# Substitutions in a minibinder against an HTH luxR-type protein

The target is an HTH luxR-type domain-containing protein from Actinomycetes.

Target sequence: MSRHTITERHMRAMLDVVDDARHADSREVPPLILLEGLGRLVPCDLAEFSELDIPTRRVLAGQAVEYGGHYPEPDDEVWYRWRHQHPHCVDVERSHGHLEVAQMSDYMGVRDFRNLALFSDYMRPFVNMLVVALPTAPGRMRKFHFSRENARPFTERDLLTMQLLRPHLIALYREAARRRHEPVRLTPRELDVLRAVANGLSTEDIAGQLVVSTSTVRKHLENTYRKLGVSSRTAALARVFPDPDLP

Starting minibinder: KDDLIEEFSEIVVEGLESLDLDELLEKVKDFIRSNPITLEDILDLALEFLRLIVEFVAKNDDDDDDADEKLSILVKMYEEVIPVMEDLYENR

The two are predicted to dock like this:
């Protein structure tokens, strides 16, 4: 058997991940179902998508799917402090997304990695990461990354899987980003509720102001989140009241 | 639709068998330019290409003296052709 052999079952899973993401009824960028599918194709403890604007240190997008347990979100300032200790991180940042799919342990052995402040202060407990960088403007970083707690390297099949999927991930991201800017029709009431949320009002304050029950306000918010394709208050506000510097 | 995918598949198979990137690129460009291709068509063709490349990679025998070189060529062909297909559609 070839070390690069992809079974019929694995091939179908690859095709399904792309097709499911293509048809997802989601306004997230990228659709979360894509990240979920990728994490199943390439076993890991944590699957992530990250998009950053490095000069301003703004997080433009962040998604995570946990397989190995609950992983507290690390402090981004620690990453900015130590990120250049690892040559893979340097290459990902410098390439503007034009880097071949690779894993951290191919750049630096796990033993040496464990000695870095990047590991002890930020990456712990993960000792390896497979990174799929996507093209972006200079100063930005856009990537899928898959982290493992154990030292077992990602296989050549894992790398090949992501190499072959990478063009599709780029296309899926671009379509999701384009769709994000399409108008979403909110009722006047839904918009009123969302403006009140943007002004910092609690559910009770909104209910009082609009002369409705708190359960009615929650229902409006749930319907609004569904229409916008988001799962959080922050995402909803960003979608409807966009920062002009976001894509 | 099935005829469009079948014609594309024949072009891709021939290119992958010959390992000739320049010829594959030219044939794919001619194919995209010669047909009324929708966005959904481009995506379907890209999925068919993915299916074909996976099959060709699976046939690559590690015991062959040039197996690593053939794999590198196949992956490169895939990585260069897919963006060209998307760029041609976007620039119509």
């Amino acid at each position: 058997m070839s070390r690069h052999t992809i079974t019929e079952r694995h091939m179908r899973a690859m095709l399904d991940v792309v097709d499911d993401a293509r048809h997802a009824d989601s306004r997230e960028v990228p659709p979360l179902i894509l990240l979920e599918g990728l994490g199943r194709l390439v076993p890991c403890d944590l699957a992530e998508f990250s998009e950053l604007d490095i000069p301003t240190r703004r997080v433009l997008a962040g998604q995570a799917v946990e397989y190995g347990g609950h992983y507290p979100e690390p402090d981004d300032e620690v990453w900015y402090r130590w990120r250049h200790q690892h040559p893979h991180c340097v290459d990902v940042e410098r390439s503007h997304g034009h880097l071949e799919v690779a894993q951290m342990s191919d750049y630096m052995g796990v033993r040496d990695f464990r000695n870095l402040a990047l590991f002890s202060d930020y990456m712990r407990p993960f000792v390896n990461m497979l990174v799929v960088a996507l093209p972006t403007a200079p100063g930005r970083m856009r990537k899928f990354h898959f982290s493992r707690e154990n030292a077992r390297p990602f296989t050549e099949r894992d790398l090949l899987t992501m190499q072959l999927l990478r063009p599709h991930l780029i296309a899926l991201y671009r379509e999701a980003a384009r769709r994000r800017h399409e108008p979403v029709r909110l009722t006047p009431r839904e918009l009123d509720v969302l403006r009140a949320v943007a002004n910092g009002l609690s559910t009770e304050d909104i209910a009082g102001q609009l002369v409705v029950s708190t359960s009615t306000v929650r229902k409006h918010l749930e319907n609004t989140y569904r229409k916008l394709g988001v799962s959080s208050r922050t995402a909803a506000l960003a979608r409807v009241f966009p920062d002009p510097d976001l894509p | 639709k099935d005829d469009l995918i079948e014609e594309f598949s024949e072009i891709v198979v021939e290119g992958l068998e010959s390992l000739d990137l320049d010829e594959l690129l030219e044939k794919v460009k001619d194919f995209i330019r010669s047909n009324p291709i929708t966005l959904e068509d481009i995506l379907d063709l890209a999925l068919e290409f993915l299916r074909l490349i996976v099959e060709f990679v699976a046939k690559n025998d590690d015991d062959d003296d040039d197996a690593d070189e053939k794999l590198s060529i196949l992956v490169k062909m895939y990585e260069e052709v897919i963006p060209v297909m998307e760029d041609l559609y976007e620039n119509r």

All structures and outcomes here come from computation, not from experiment.

## Binder helix 3 and the target's hydrophobic face

The first trial is L47Q/L50I/E86D. The binder's Leu47 rests on target Leu15 and Val18, Leu50 on Leu15, Leu164 and His168, and Glu86 grazes the region around Pro167. The variant looks like a much worse binder than the running best, here the starting design. No reliable pose emerges; a polar amide and a β-branched side chain may fit this greasy surface poorly.

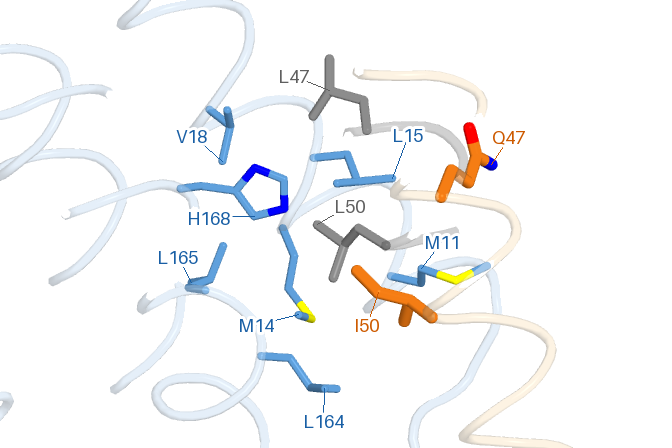
L47Q and L50I near target Leu15, Val18 and Leu164, with old side chains gray, new ones orange and target residues blue. Only one of the repeated predictions is pictured each time, with dashes for its possible hydrogen bonds; the discussion ignores those that don't recur across predictions.

L50K/E55Y/D62T replaces binder Leu50, along with Glu55, which lies against target Met11, and Asp62, which forms a salt bridge with target Arg3. Carrying these substitutions, the binder is probably far weaker. Its placement is uncertain, and putting lysine's charge among the target's leucines is one plausible cause.

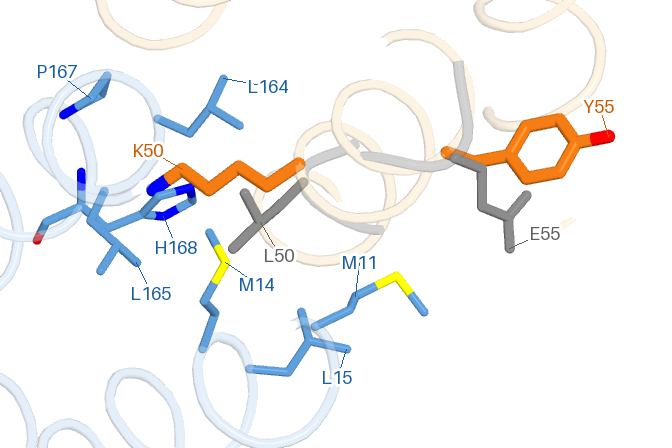
L50K and E55Y, laid onto the earlier pose, near target Met11, Leu15 and Leu164.

In L39I/R51A/E90D, binder Arg51 starts against target Leu15, while Leu39 and Glu90 only brush Glu175 and Arg174, respectively. The resulting complex is likely looser than with the running best. No dependable pose is found, but alanine would lack the long aliphatic stem that arginine lays on Leu15.

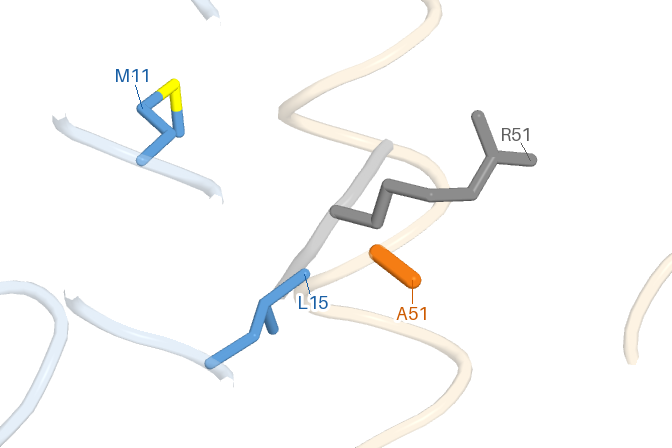
R51A beside target Met11 and Leu15.

## The target's N-terminus and neighboring surfaces

A58M/D62E lengthens binder Ala58, which hardly reaches target Ile6, and Asp62, the partner of target Arg3. The prediction: a much better binder, and the new running best. Met58 lies across target Ile6, Thr7 and Met11. Glu62 trades the salt bridge for hydrogen bonds to Ser2, His4 and the nearby backbone, and binder Val54 gains target Met14. Extra reach probably helps, though the two contributions cannot be separated.

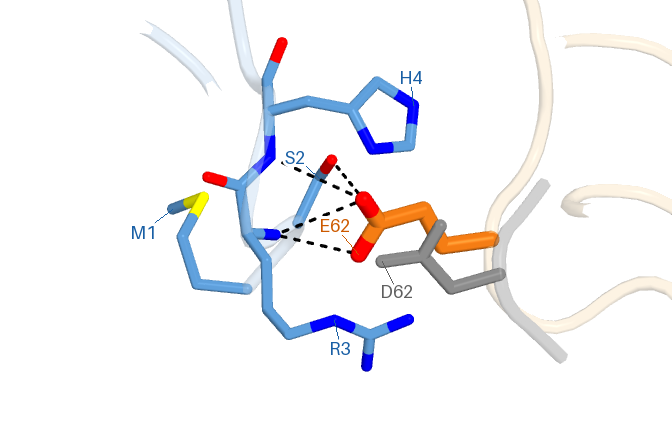
D62E beside target Ser2, Arg3 and His4.

A46S/E62I/E86K alters binder Ala46, at the fringe of target His168, the hydrogen-bonding Glu62, and Glu86, now paired with target Arg174. Applied to the running best, it is predicted to disfavor binding. Ser46 stays peripheral, Ile62 only skims Ser2, and Lys86 loses the salt bridge. The lost polar contacts, or a positive charge facing arginine, may be responsible.

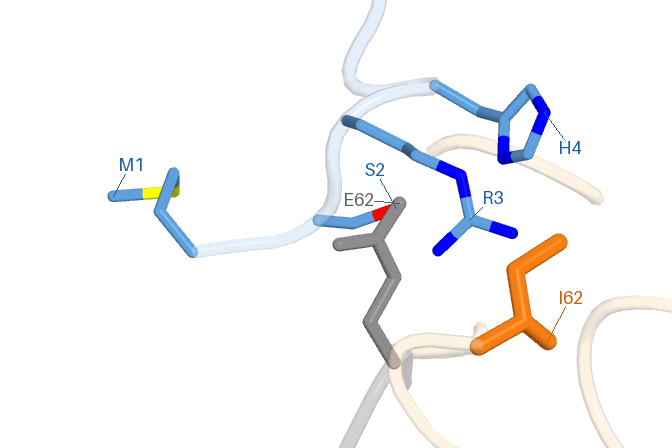
E62I beside target Ser2, Arg3 and His4.

E40Y/L71Q replaces binder Glu40, which holds target Arg22 by a salt bridge and a backbone hydrogen bond, and Leu71, which sits against target His4 and Leu160. This variant looks like a far worse binder. Tyr40 scarcely meets Arg22, and Gln71 keeps only Leu160. Losing the charge pair and making a hydrophobic contact polar could both be costly.

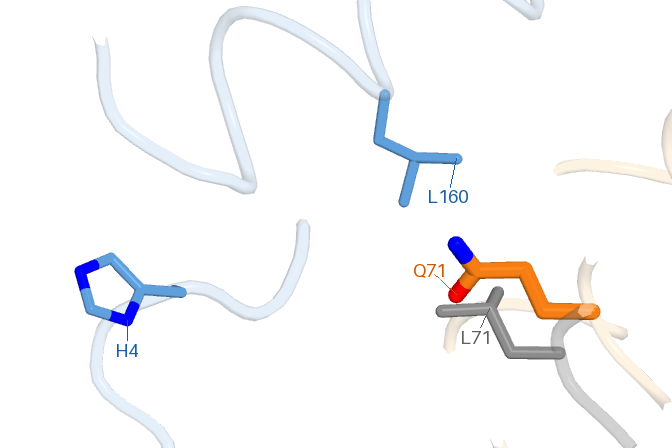
L71Q with target His4 and Leu160.

L47I/E62Y changes binder Leu47, now on target Leu15, Val18 and Asp19, and again Glu62 at the target's N-terminus. With this pair, the binder is probably much weaker. Ile47 touches Val18 and Arg22 but leaves Leu15, and Tyr62 finds no lasting partner. Although isoleucine is as hydrophobic as leucine, branching nearer the backbone may spoil the fit.

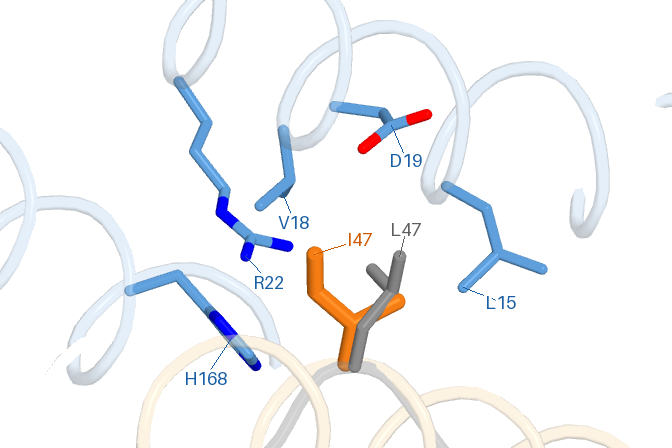
L47I among target Leu15, Val18, Asp19 and Arg22.

A46N/L71F enlarges binder Ala46, near target His168, and Leu71, on His4 and Leu160. The complex is likely looser than with the running best. Asn46 remains marginal and Phe71 keeps both partners, but binder Val54 loses target Met14 and Met58 loses Met11. The added bulk may nudge helix 3 out of place.

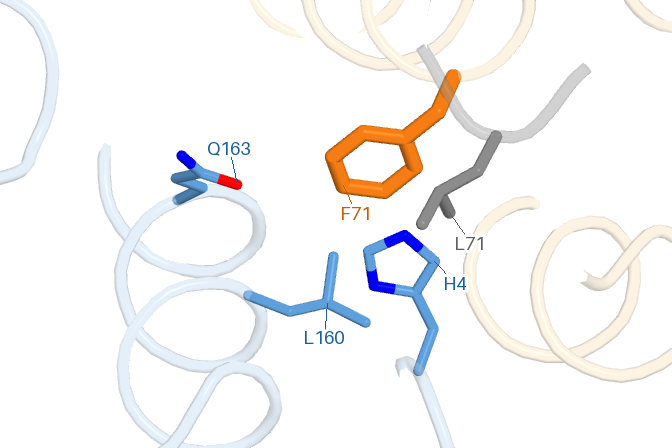
L71F with target His4, Leu160 and Gln163.

## Binder helix 4 and the edges of the site

L39E/I82F/E86M changes binder Leu39, which has no stable contact, Ile82, which rests on target Pro167, and Glu86, paired with target Arg174. The computed result: a much better binder, which becomes the running best. Phe82 covers both Pro167 and His168, and binder Val57 gains target Leu160. Met86 has no steady partner, Glu39 sits near the like-charged Glu175, and binder Glu40 lets go of Arg22. The broader aromatic contact is an appealing explanation, but it is not tested alone.

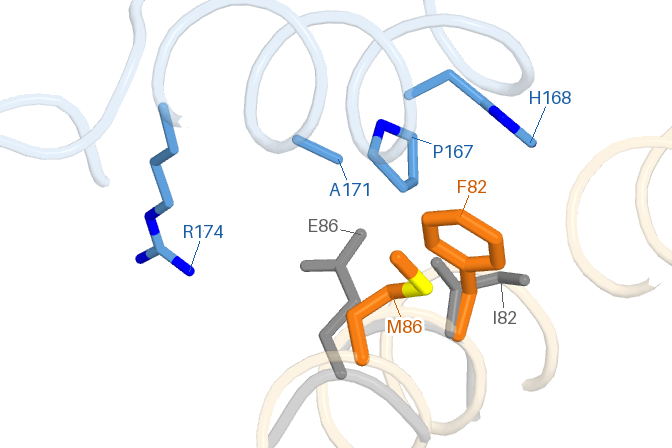
I82F and E86M near target Pro167, His168 and Arg174.

E40D/L71R substitutes binder Glu40, now without a regular partner, and Leu71, on target Leu160. The pair is predicted to strongly disfavor binding. Asp40 is equally detached, while Arg71 barely reaches Leu160. Since position 40 changes little, the likelier cause is a charged group replacing a well-fitting leucine.

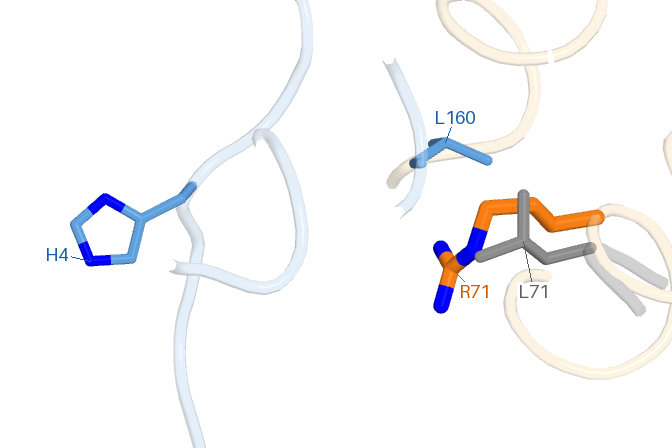
L71R near target His4 and Leu160.

L43Y/E62T/F82L alters binder Leu43, against target Arg22, Glu62, now along Ser2 and Arg3, and Phe82, on Pro167 and His168. The variant looks like neither a better nor a worse binder, and the running best stays. Tyr43 spans Arg22 and Glu175, Thr62 loses touch with the target, and Leu82 keeps both partners. Gains may offset losses, but neither Glu62 nor a ring at 82 appears indispensable.

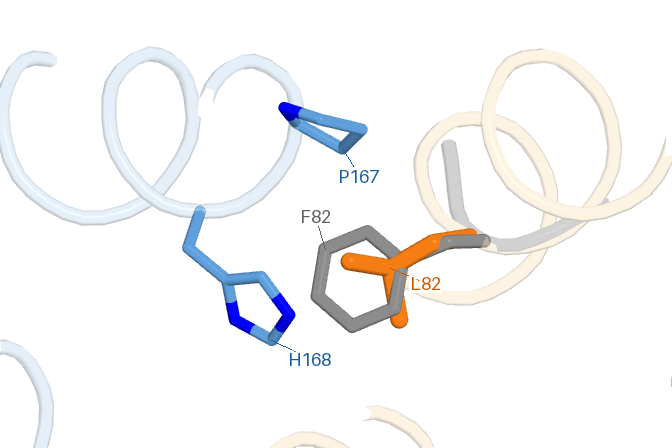
F82L against target Pro167 and His168.

L43F/D61E changes binder Leu43, on target Arg22, and the loop residue Asp61, which makes no consistent contact. With these, the binder is probably about as strong as the running best, which is retained. Phe43 touches Arg22 and Glu175, while Glu61 lies on Arg3 and His4 and hydrogen-bonds to the backbone of His4 and Thr5. Why the added contacts bring no predicted gain is unclear.

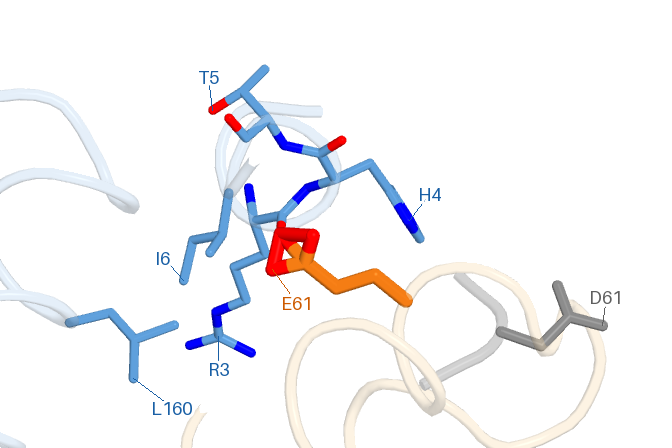
D61E near target Arg3, His4 and Thr5.

E55D/F82Q/D87Y replaces binder Glu55, on target Met11, Phe82, on Pro167 and His168, and Asp87, which forms a salt bridge with Arg174. The complex is likely far looser, and no trustworthy pose results. A shorter side chain at 55, a polar one at 82 and an uncharged one at 87 could each undo a useful contact.

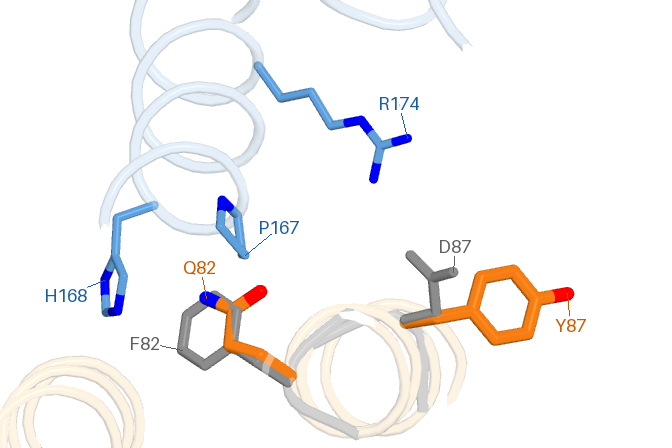
F82Q and D87Y, laid onto the earlier pose, near target Pro167, His168 and Arg174.

## Helix 3 opposite Met11 and Leu15

M58K/E79I changes binder Met58, spread over target Ile6, Thr7, Glu8 and Met11, and Glu79, which grazes Gln163 and Pro167. The prediction: a much worse binder. The pose shifts, leaving Lys58 near the target's positive Arg12 and Ile79 only brushing Leu160 and Leu164. Lysine has methionine's reach, but its charged tip probably suits the largely nonpolar patch poorly.

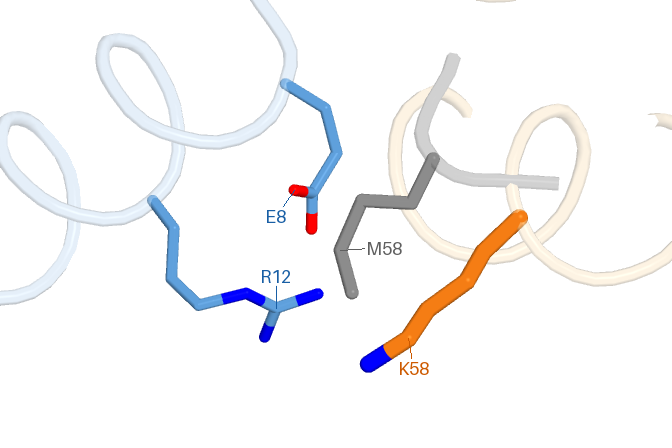
M58K near target Glu8 and Arg12, with the old binder laid onto the new pose.

L43Y/L50I replaces binder Leu43, on target Arg22, and Leu50, now on Leu15, Val18 and His168. Applied to the running best, it is expected to strongly disfavor binding. Tyr43 meets Val18, Arg22 and His168, while Ile50 moves to Met11, Leu15 and Leu164. Binder Asp44 loses its salt bridge with Arg22, and Arg51 leaves Leu15. Because L43Y appeared earlier in a neutral combination, the shape of Ile50 is the stronger suspect.

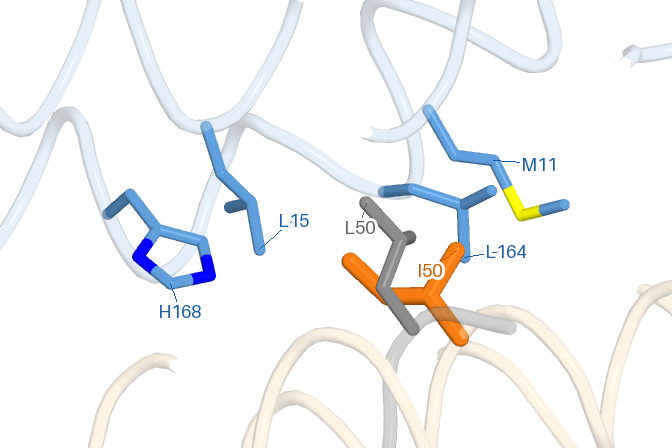
L50I near target Met11, Leu15, Leu164 and His168, with the old binder laid onto the new pose.

## What the target asks of a binder

The best design carries L39E/A58M/D62E/I82F/E86M. It is predicted to bind far better than the start, with a confidently modelled interface.

Final sequence: KDDLIEEFSEIVVEGLESLDLDELLEKVKDFIRSNPITEEDILDLALEFLRLIVEFVMKNDEDDDDADEKLSILVKMYEEVFPVMMDLYENR

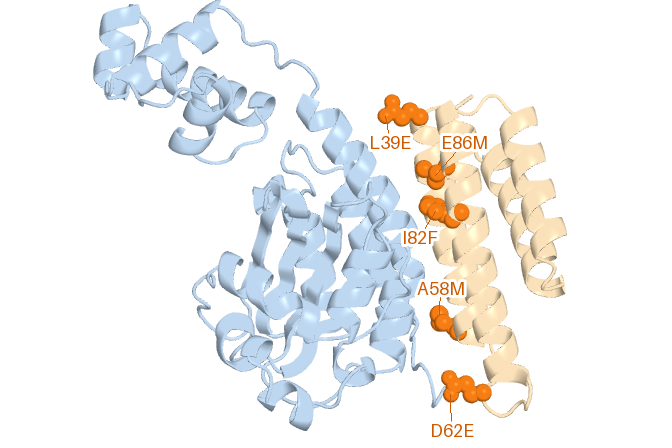
The final complex, with the target pale blue, the binder pale orange and the side chains that differ from the start as orange spheres.

The predictions favor a hydrophobic core covering target Met11, Leu15, Val18, Leu160 and Leu164. That means leucine at binder positions 47, 50 and 71, supported by Ile53, Val54 and Val57, and a long, uncharged side chain such as Met58 reaching Ile6. Target Pro167 and His168 are best served by a sizeable nonpolar residue at 82, phenylalanine or perhaps leucine, beside Tyr78, which hydrogen-bonds to His168 and was never varied.

At the rim, binder Asp44, Asp68 and Asp87 pair with target Arg22, Arg3 and Arg174, respectively. Glutamate at 62 suits the target's N-terminus without being essential, and position 43 can accept an aromatic ring.

The predictions argue against polar or charged side chains at 47, 50, 58, 71 and 82, isoleucine at 47 or 50, and extra bulk at 71. Every trial combines substitutions, so these preferences for individual positions remain inferences.